# Reading a minibinder's interface with a phasin, substitution by substitution

The target is a phasin domain-containing protein, and the sequence used here may cover just one domain of it.

Target sequence: MYTDIFKTFNDQTEKTFGPLYQYNQLVAKNFTALTNLQLEAARQYADIGLAQLQANSQIRDVQGLVASGAKQLETMTRISQQMIEDGKKLAELSQEFKAALESLAADANKG

The starting design is a helical minibinder of 77 residues, rich in lysine and aspartate, with a hydrophobic stretch near its C-terminus. It has no clearly defined way of sitting on the target.

Starting sequence: MKLVKKIVKKVDKFVEDDDDSPKKMDKFQKLMKKTQKDIKDAIDNVDDDDDDDVEDIAAALLLAPELLIYAYNHALL

This is the structural model for those sequences.
Amino acid sequence: MYTDIFKTFNDQTEKTFGPLYQYNQLVAKNFTALTNLQLEAARQYADIGLAQLQANSQIRDVQGLVASGAKQLETMTRISQQMIEDGKKLAELSQEFKAALESLAADANKG
Amino acid sequence: MKLVKKIVKKVDKFVEDDDDSPKKMDKFQKLMKKTQKDIKDAIDNVDDDDDDDVEDIAAALLLAPELLIYAYNHALL
């Protein structure tokens, strides 16, 4: 009898708070992933900006422009690839989040 | 500063385009490739007698990454 009462209480608690807990965990996961992505990108872009500033300060004439410009364009290519990869990762996170919300909404409607 | 203005105009047009994420990233890739091509063409055609061309290209090299980062963040947020 006492064991049955505790089991019934735990089952009801899980049924009531399970979807809310899952929602909060999903939000925290997505916020963490987004925040980490933005912080990593900001650090990389700041490092690149400092390197570009230093390279740009050496440009005095056409010869200096040609010598430094090719390297700076190569750096922009590297940034471009990183941005595309970050965008793909964000798109994957957004799709997972959307799918999880739709699943929670479906359960709520049935329940 | 003709090159810088051209880049800024294209970034503004990209930012004004209210598009969904998958197509927006394809458009961003096109913006990046066109910006790189414009700068490369300017370097290849730089006038030896025109210090303003050198300054314009140097400004574009410095500012273009920042403008692309701005456009990228707009596409994500």

However believable they look, all structures and binding effects here are computed, not measured. Substitutions are always in the binder, and each design is built on and compared with the best design so far.

## Design 1: I43L

Binder I43 lies in helix 2 and has no contacts we can assign, since the starting placement is uncertain. With leucine here, predicted binding is stronger.

The binder now settles into place, with L43 against target L65, V66 and G69. Leucine branches farther from the backbone than isoleucine, which may suit both its own helix and this nonpolar patch. I43L is carried forward.

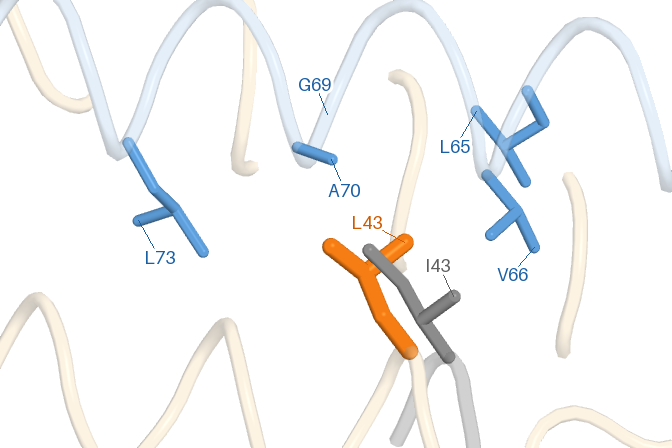
I43L near target L65, V66 and G69, with the old side chain in gray, the new one in orange and target residues in blue. These views use one predicted model apiece and draw its polar contacts as dashes; only those that persist from model to model count as bonds in the text.

## Design 2: K40E

K40E reverses the charge of a helix 2 residue that rests against target L73. Predicted binding is essentially unchanged.

The glutamate touches the same leucine, so the contact probably uses the side chain's carbon stem rather than its charged tip. K40 stays.

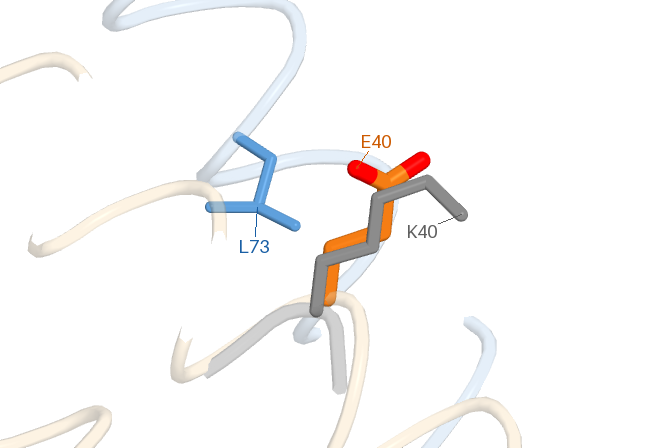
K40E beside target L73.

## Design 3: M25W

Binder M25, in helix 2, lies against target G87 and K88. Replacing it with tryptophan is predicted to impair binding.

W25 keeps the contact with G87 but not K88, and elsewhere binder L68 loses target M76. The rigid ring may fit less well than flexible methionine and nudge the binder out of position. M25 is retained.

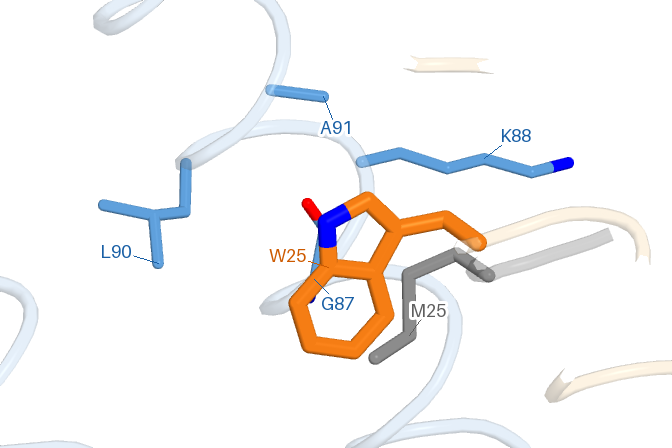
M25W with target G87, K88, L90 and A91.

## Design 4: D48V

D48V puts valine in the loop between helices 2 and 3, where the aspartate touches target V62. The modelled interaction gets much weaker.

The binder no longer has a reliable placement. Pairing valine with valine sounds attractive, so that contact does not explain the result. Perhaps the loop needs a polar residue to hold its shape. D48 stays.

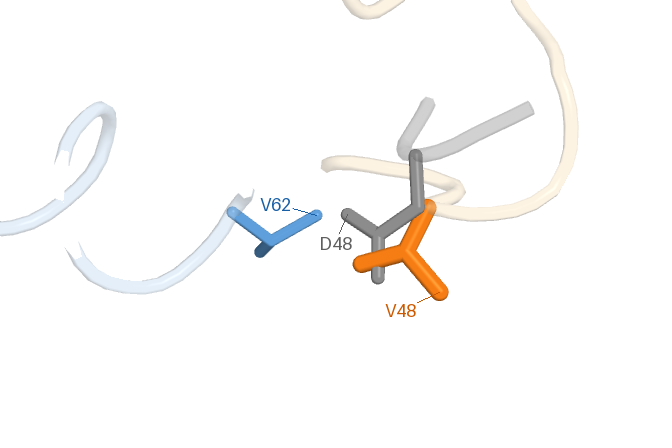
D48V next to target V62.

## Design 5: V54I

In helix 3, binder V54 only grazes target V62 and L65. Lengthening it to isoleucine makes little difference to predicted binding.

I54 sits more fully against target V62, but that alone seems to add little. The substitution is not adopted here.

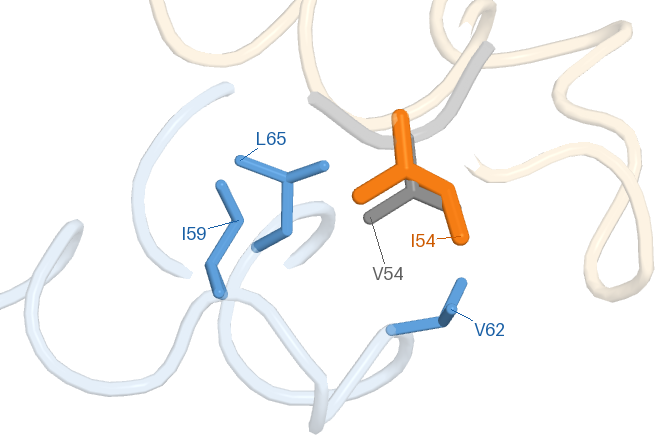
V54I among target I59, V62 and L65.

## Design 6: L43R

Binder L43, which covers target L65, V66 and G69, becomes arginine. Predicted binding is far weaker.

No well-defined complex remains. A likely reason is that this nonpolar patch offers nothing to compensate for burying a long, charged side chain. L43 is kept.

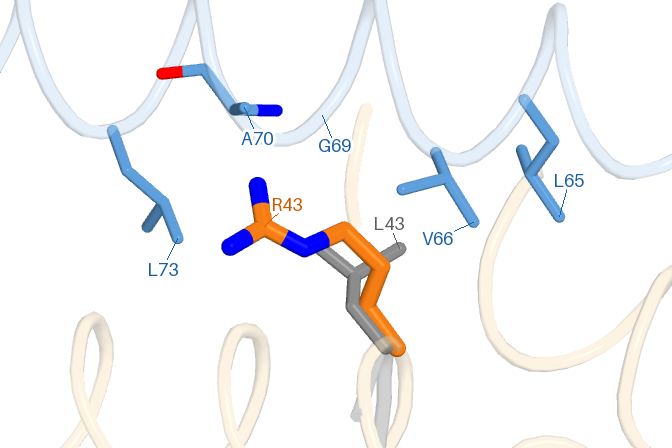
L43R, laid onto the earlier design's pose, near target L65, V66 and G69.

## Design 7: M32P

M32P places proline within helix 2, where the methionine rests on target S80. This is predicted to impair binding severely.

The binder's position becomes uncertain. Proline lacks the backbone NH that helical hydrogen bonding needs, so it probably distorts the helix as well as removing methionine's reach. M32 stays.

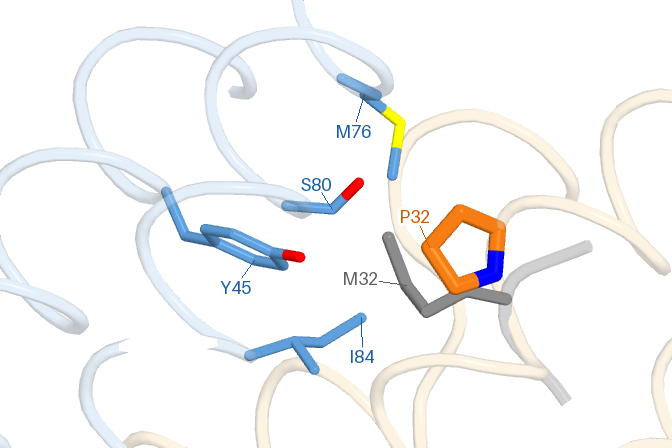
M32P, laid onto the earlier design's pose, with target M76, S80 and I84.

## Design 8: D26A and N73L

Binder D26, in helix 2, forms a salt bridge with target K88, while binder N73, in helix 3, just brushes target Q38. With alanine and leucine in their places, the modelled interaction gets much weaker.

The design has no dependable placement. Alanine cannot make the salt bridge, which is a plausible cause, but N73L could also be responsible. Neither is kept.

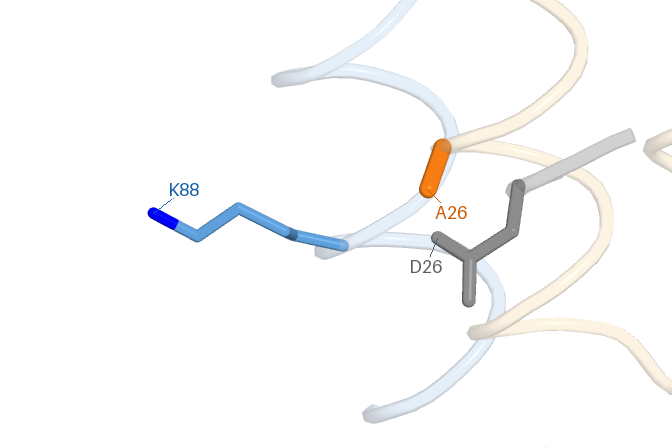
D26A opposite target K88.

## Design 9: L61Q

Binder L61, in helix 3, nestles against target Q52, L65 and G69 and has a backbone hydrogen bond with target Q72. Changing it to glutamine makes predicted binding far weaker.

The complex loses its defined arrangement. Glutamine is close to leucine in size, so the trouble probably lies in bringing a polar amide into a spot that favors nonpolar packing. L61 stays.

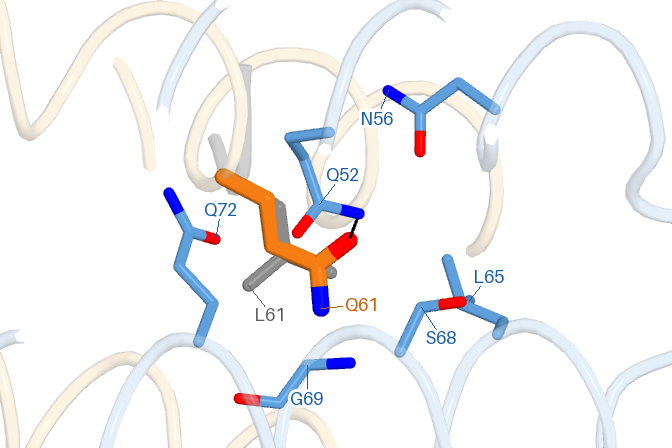
L61Q among target Q52, L65, G69 and Q72.

## Design 10: M25S and Y72M

Serine replaces binder M25, which touches target G87 and K88. Methionine replaces binder Y72, a helix 3 residue that lies against target A41 and M83 and hydrogen bonds to the M83 backbone. The pair is predicted to impair binding.

The binder cannot be placed with confidence. Serine has little packing surface, and methionine lacks tyrosine's ring and hydroxyl, so either could be the cause. Both are dropped.

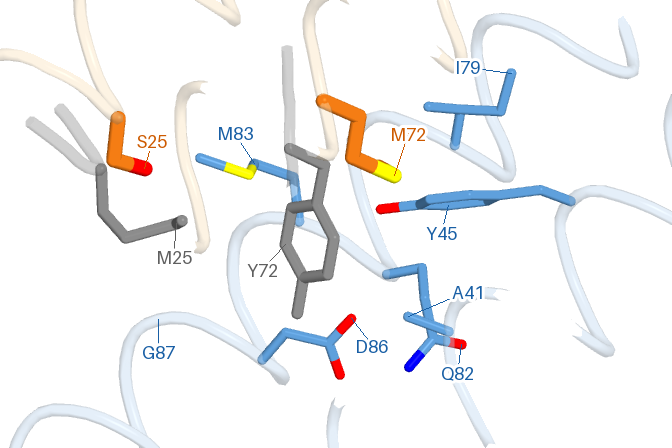
Y72M and M25S, with target residues including A41, M83 and G87.

## Design 11: L43V

L43V shortens the binder side chain that meets target L65, V66 and G69. Predicted binding becomes much weaker.

The placement is uncertain, as it was with isoleucine. Both residues branch right next to the backbone, which suggests that being hydrophobic is not enough and leucine's shape matters. L43 remains.

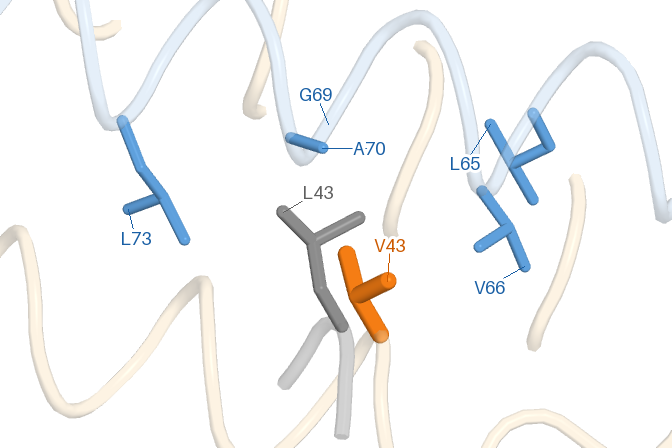
L43V facing target L65, V66 and G69.

## Design 12: I69L

Binder I69, in helix 3, contacts target A41 and Y45. When it becomes leucine, the modelled interaction gets stronger.

L69 holds both contacts and also reaches target A42. The same atoms, rearranged, seem to fit better over the small alanines, and leucine's greater preference for helices may help too. I69L joins the best design so far.

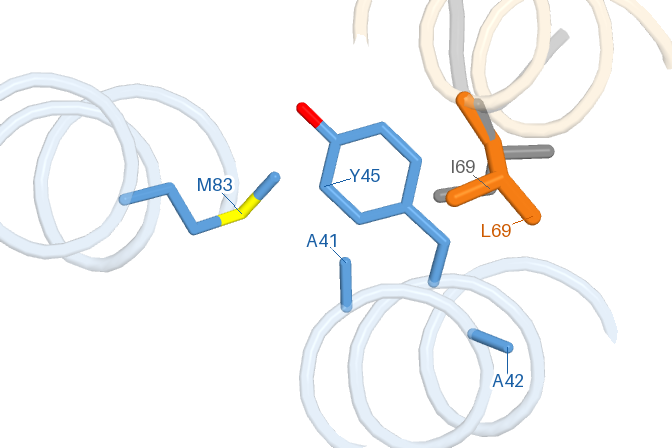
I69L with target A41, A42 and Y45.

## Design 13: L61F

Binder L61 now touches target Q52 and G69 and keeps its backbone hydrogen bond with target Q72. Phenylalanine in its place is predicted to impair binding sharply.

No clear docking arrangement survives. The ring may be too bulky where the binder comes close to target G69. Taken with L61Q, this suggests that both size and nonpolar character matter, and L61 stays.

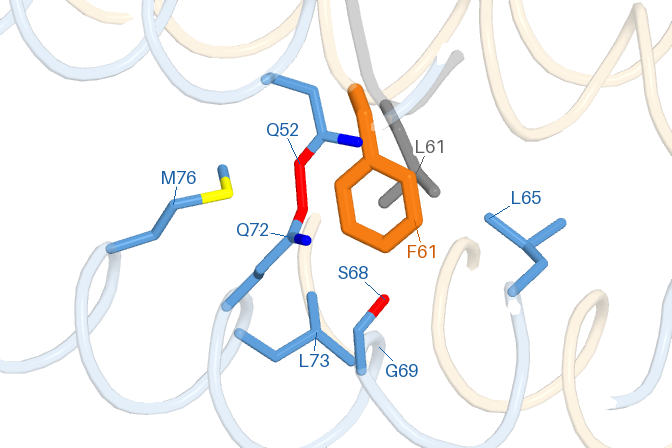
L61F among target Q52, L65, G69 and Q72.

## Design 14: L68M

L68M alters a helix 3 residue that leans on target M76. Predicted binding holds about level.

M68 makes the same contact, and binder P65 picks up target G49 without evident benefit. This position appears to accept either nonpolar side chain. L68 is retained.

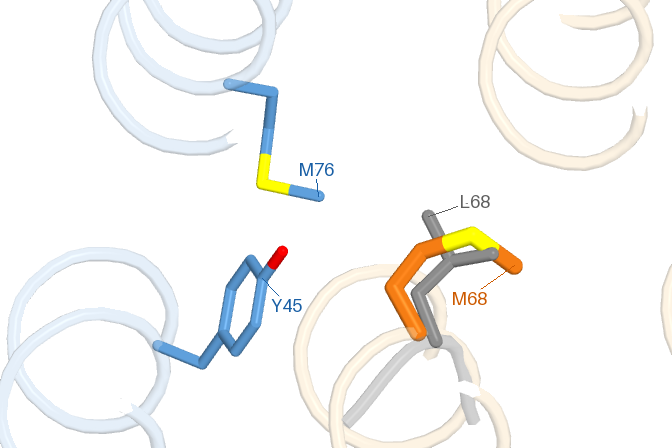
L68M near target Y45 and M76.

## Design 15: V54I and L62T

Both substitutions are in helix 3, where binder V54 skims target V62 and L65, and binder L62 rests on target L53. Together they are predicted to improve binding.

I54 packs against target V62, while T62 keeps target L53 and adds a hydrogen bond to target N56. Elsewhere, binder Q36 gains target M76, binder L61 packs against target Q72, and binder P65 trades Q72 for target Y45.

V54I alone changed little in an earlier background, which points toward threonine, with a methyl for packing and a hydroxyl for bonding. However, L62T is not tested alone, and the gain may need both. Both are carried forward.

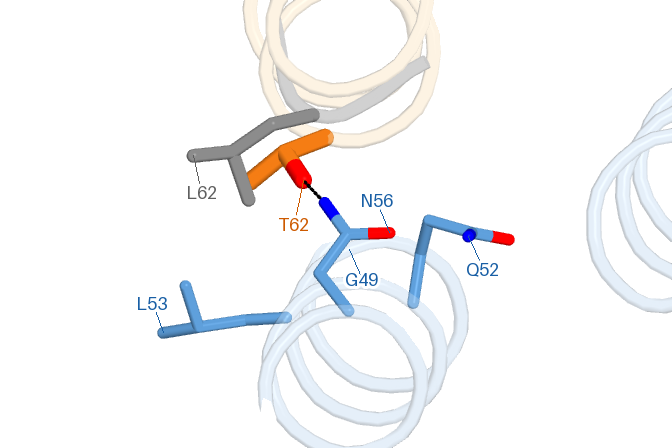
L62T with target G49, Q52, L53 and N56.

## Design 16: A58L and Y72N

Binder A58, in helix 3, has a backbone hydrogen bond with target N56. Binder Y72 spans target L37, A41 and M83 and hydrogen bonds to the M83 backbone. With leucine and asparagine respectively, predicted binding is much weaker.

The binder loses its settled position. Leucine might crowd a close approach, and asparagine cannot cover what tyrosine does, but their effects cannot be separated. Neither is adopted.

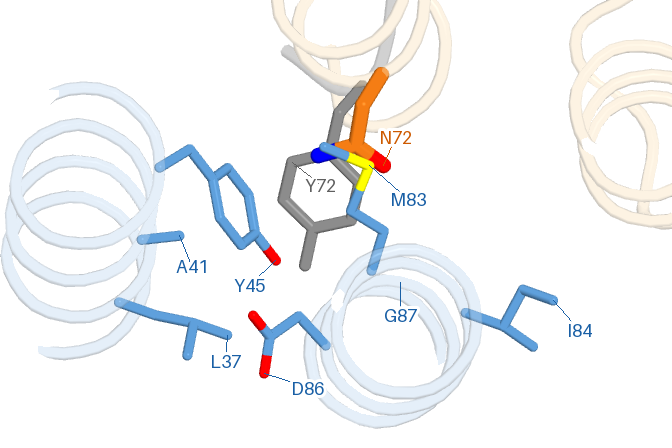
Y72N near target L37, A41 and M83.

## Design 17: D48E

D48E lengthens the acidic loop residue that touches target V62. The modelled interaction is about as strong as before.

E48 keeps that contact, though binder Q36 loses target M76. Given the result with valine, the loop may care more about charge or polarity than exact length. D48 stays.

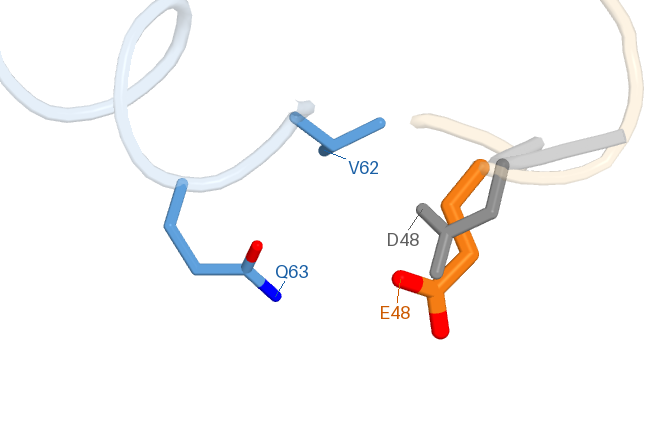
D48E beside target V62 and Q63.

## Design 18: D26Y and N73H

Tyrosine replaces binder D26, the salt-bridge partner of target K88, and histidine replaces binder N73, which lightly touches target Q38. The modelled interaction gets far weaker.

H73 packs against Q38 and hydrogen bonds to its backbone, but Y26 finds no lasting partner, and binder Q36 loses target M76. Both designs that remove the salt bridge fare badly, which suggests that it matters, although both also alter N73. Neither substitution is kept.

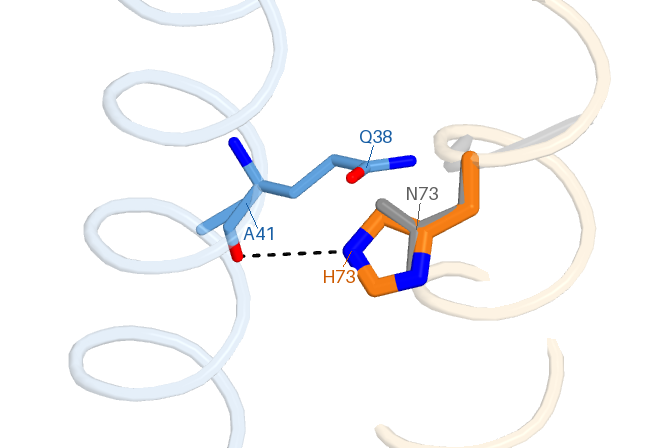
N73H with target Q38 and A41.

## The best design overall

Design 15 is the best, carrying I43L, V54I, L62T and I69L. Its predicted binding is far stronger than the starting design's, and it sits in a confidently modelled position, with helices 2 and 3 lying along the target's helices.

Final sequence: MKLVKKIVKKVDKFVEDDDDSPKKMDKFQKLMKKTQKDIKDALDNVDDDDDDDIEDIAAALTLAPELLLYAYNHALL

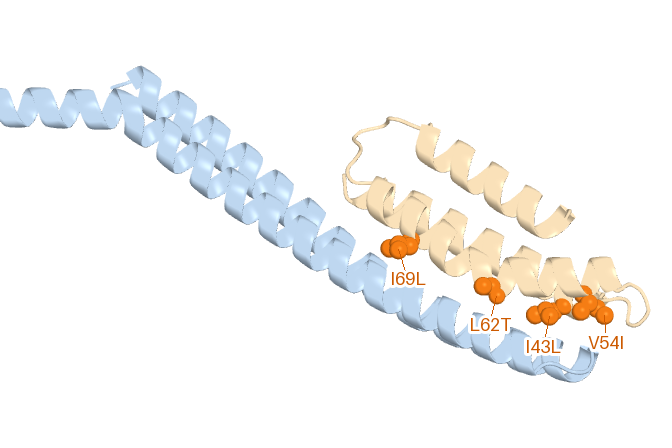
The whole final complex, with the target in pale blue, the binder in pale orange and side chains that differ from the start as orange spheres.

## What this target wants from a binder

The predictions favor medium-sized nonpolar side chains of the right shape. The clearest cases are binder L43 on target L65, V66 and G69, binder L61 near target Q52, G69 and Q72, and binder L69 on target A41, A42 and Y45. Binder M25, against target G87 and K88, and M32, against target S80, extend the packing along helix 2.

The favored design also has well-placed polar groups: binder D26 pairs with target K88, binder T62 bonds to target N56, and binder Y72 combines ring packing with a bond to the target M83 backbone. The evidence for these is less direct, since each changes only alongside another substitution. There is room to vary the binder, with lysine or glutamate at 40, aspartate or glutamate at 48, and leucine or methionine at 68.

The predictions argue against isoleucine, valine or arginine at binder position 43, glutamine or phenylalanine at 61, tryptophan at 25, proline at 32 and valine at 48. At this interface they favor a close fit over simply adding bulk or hydrophobicity.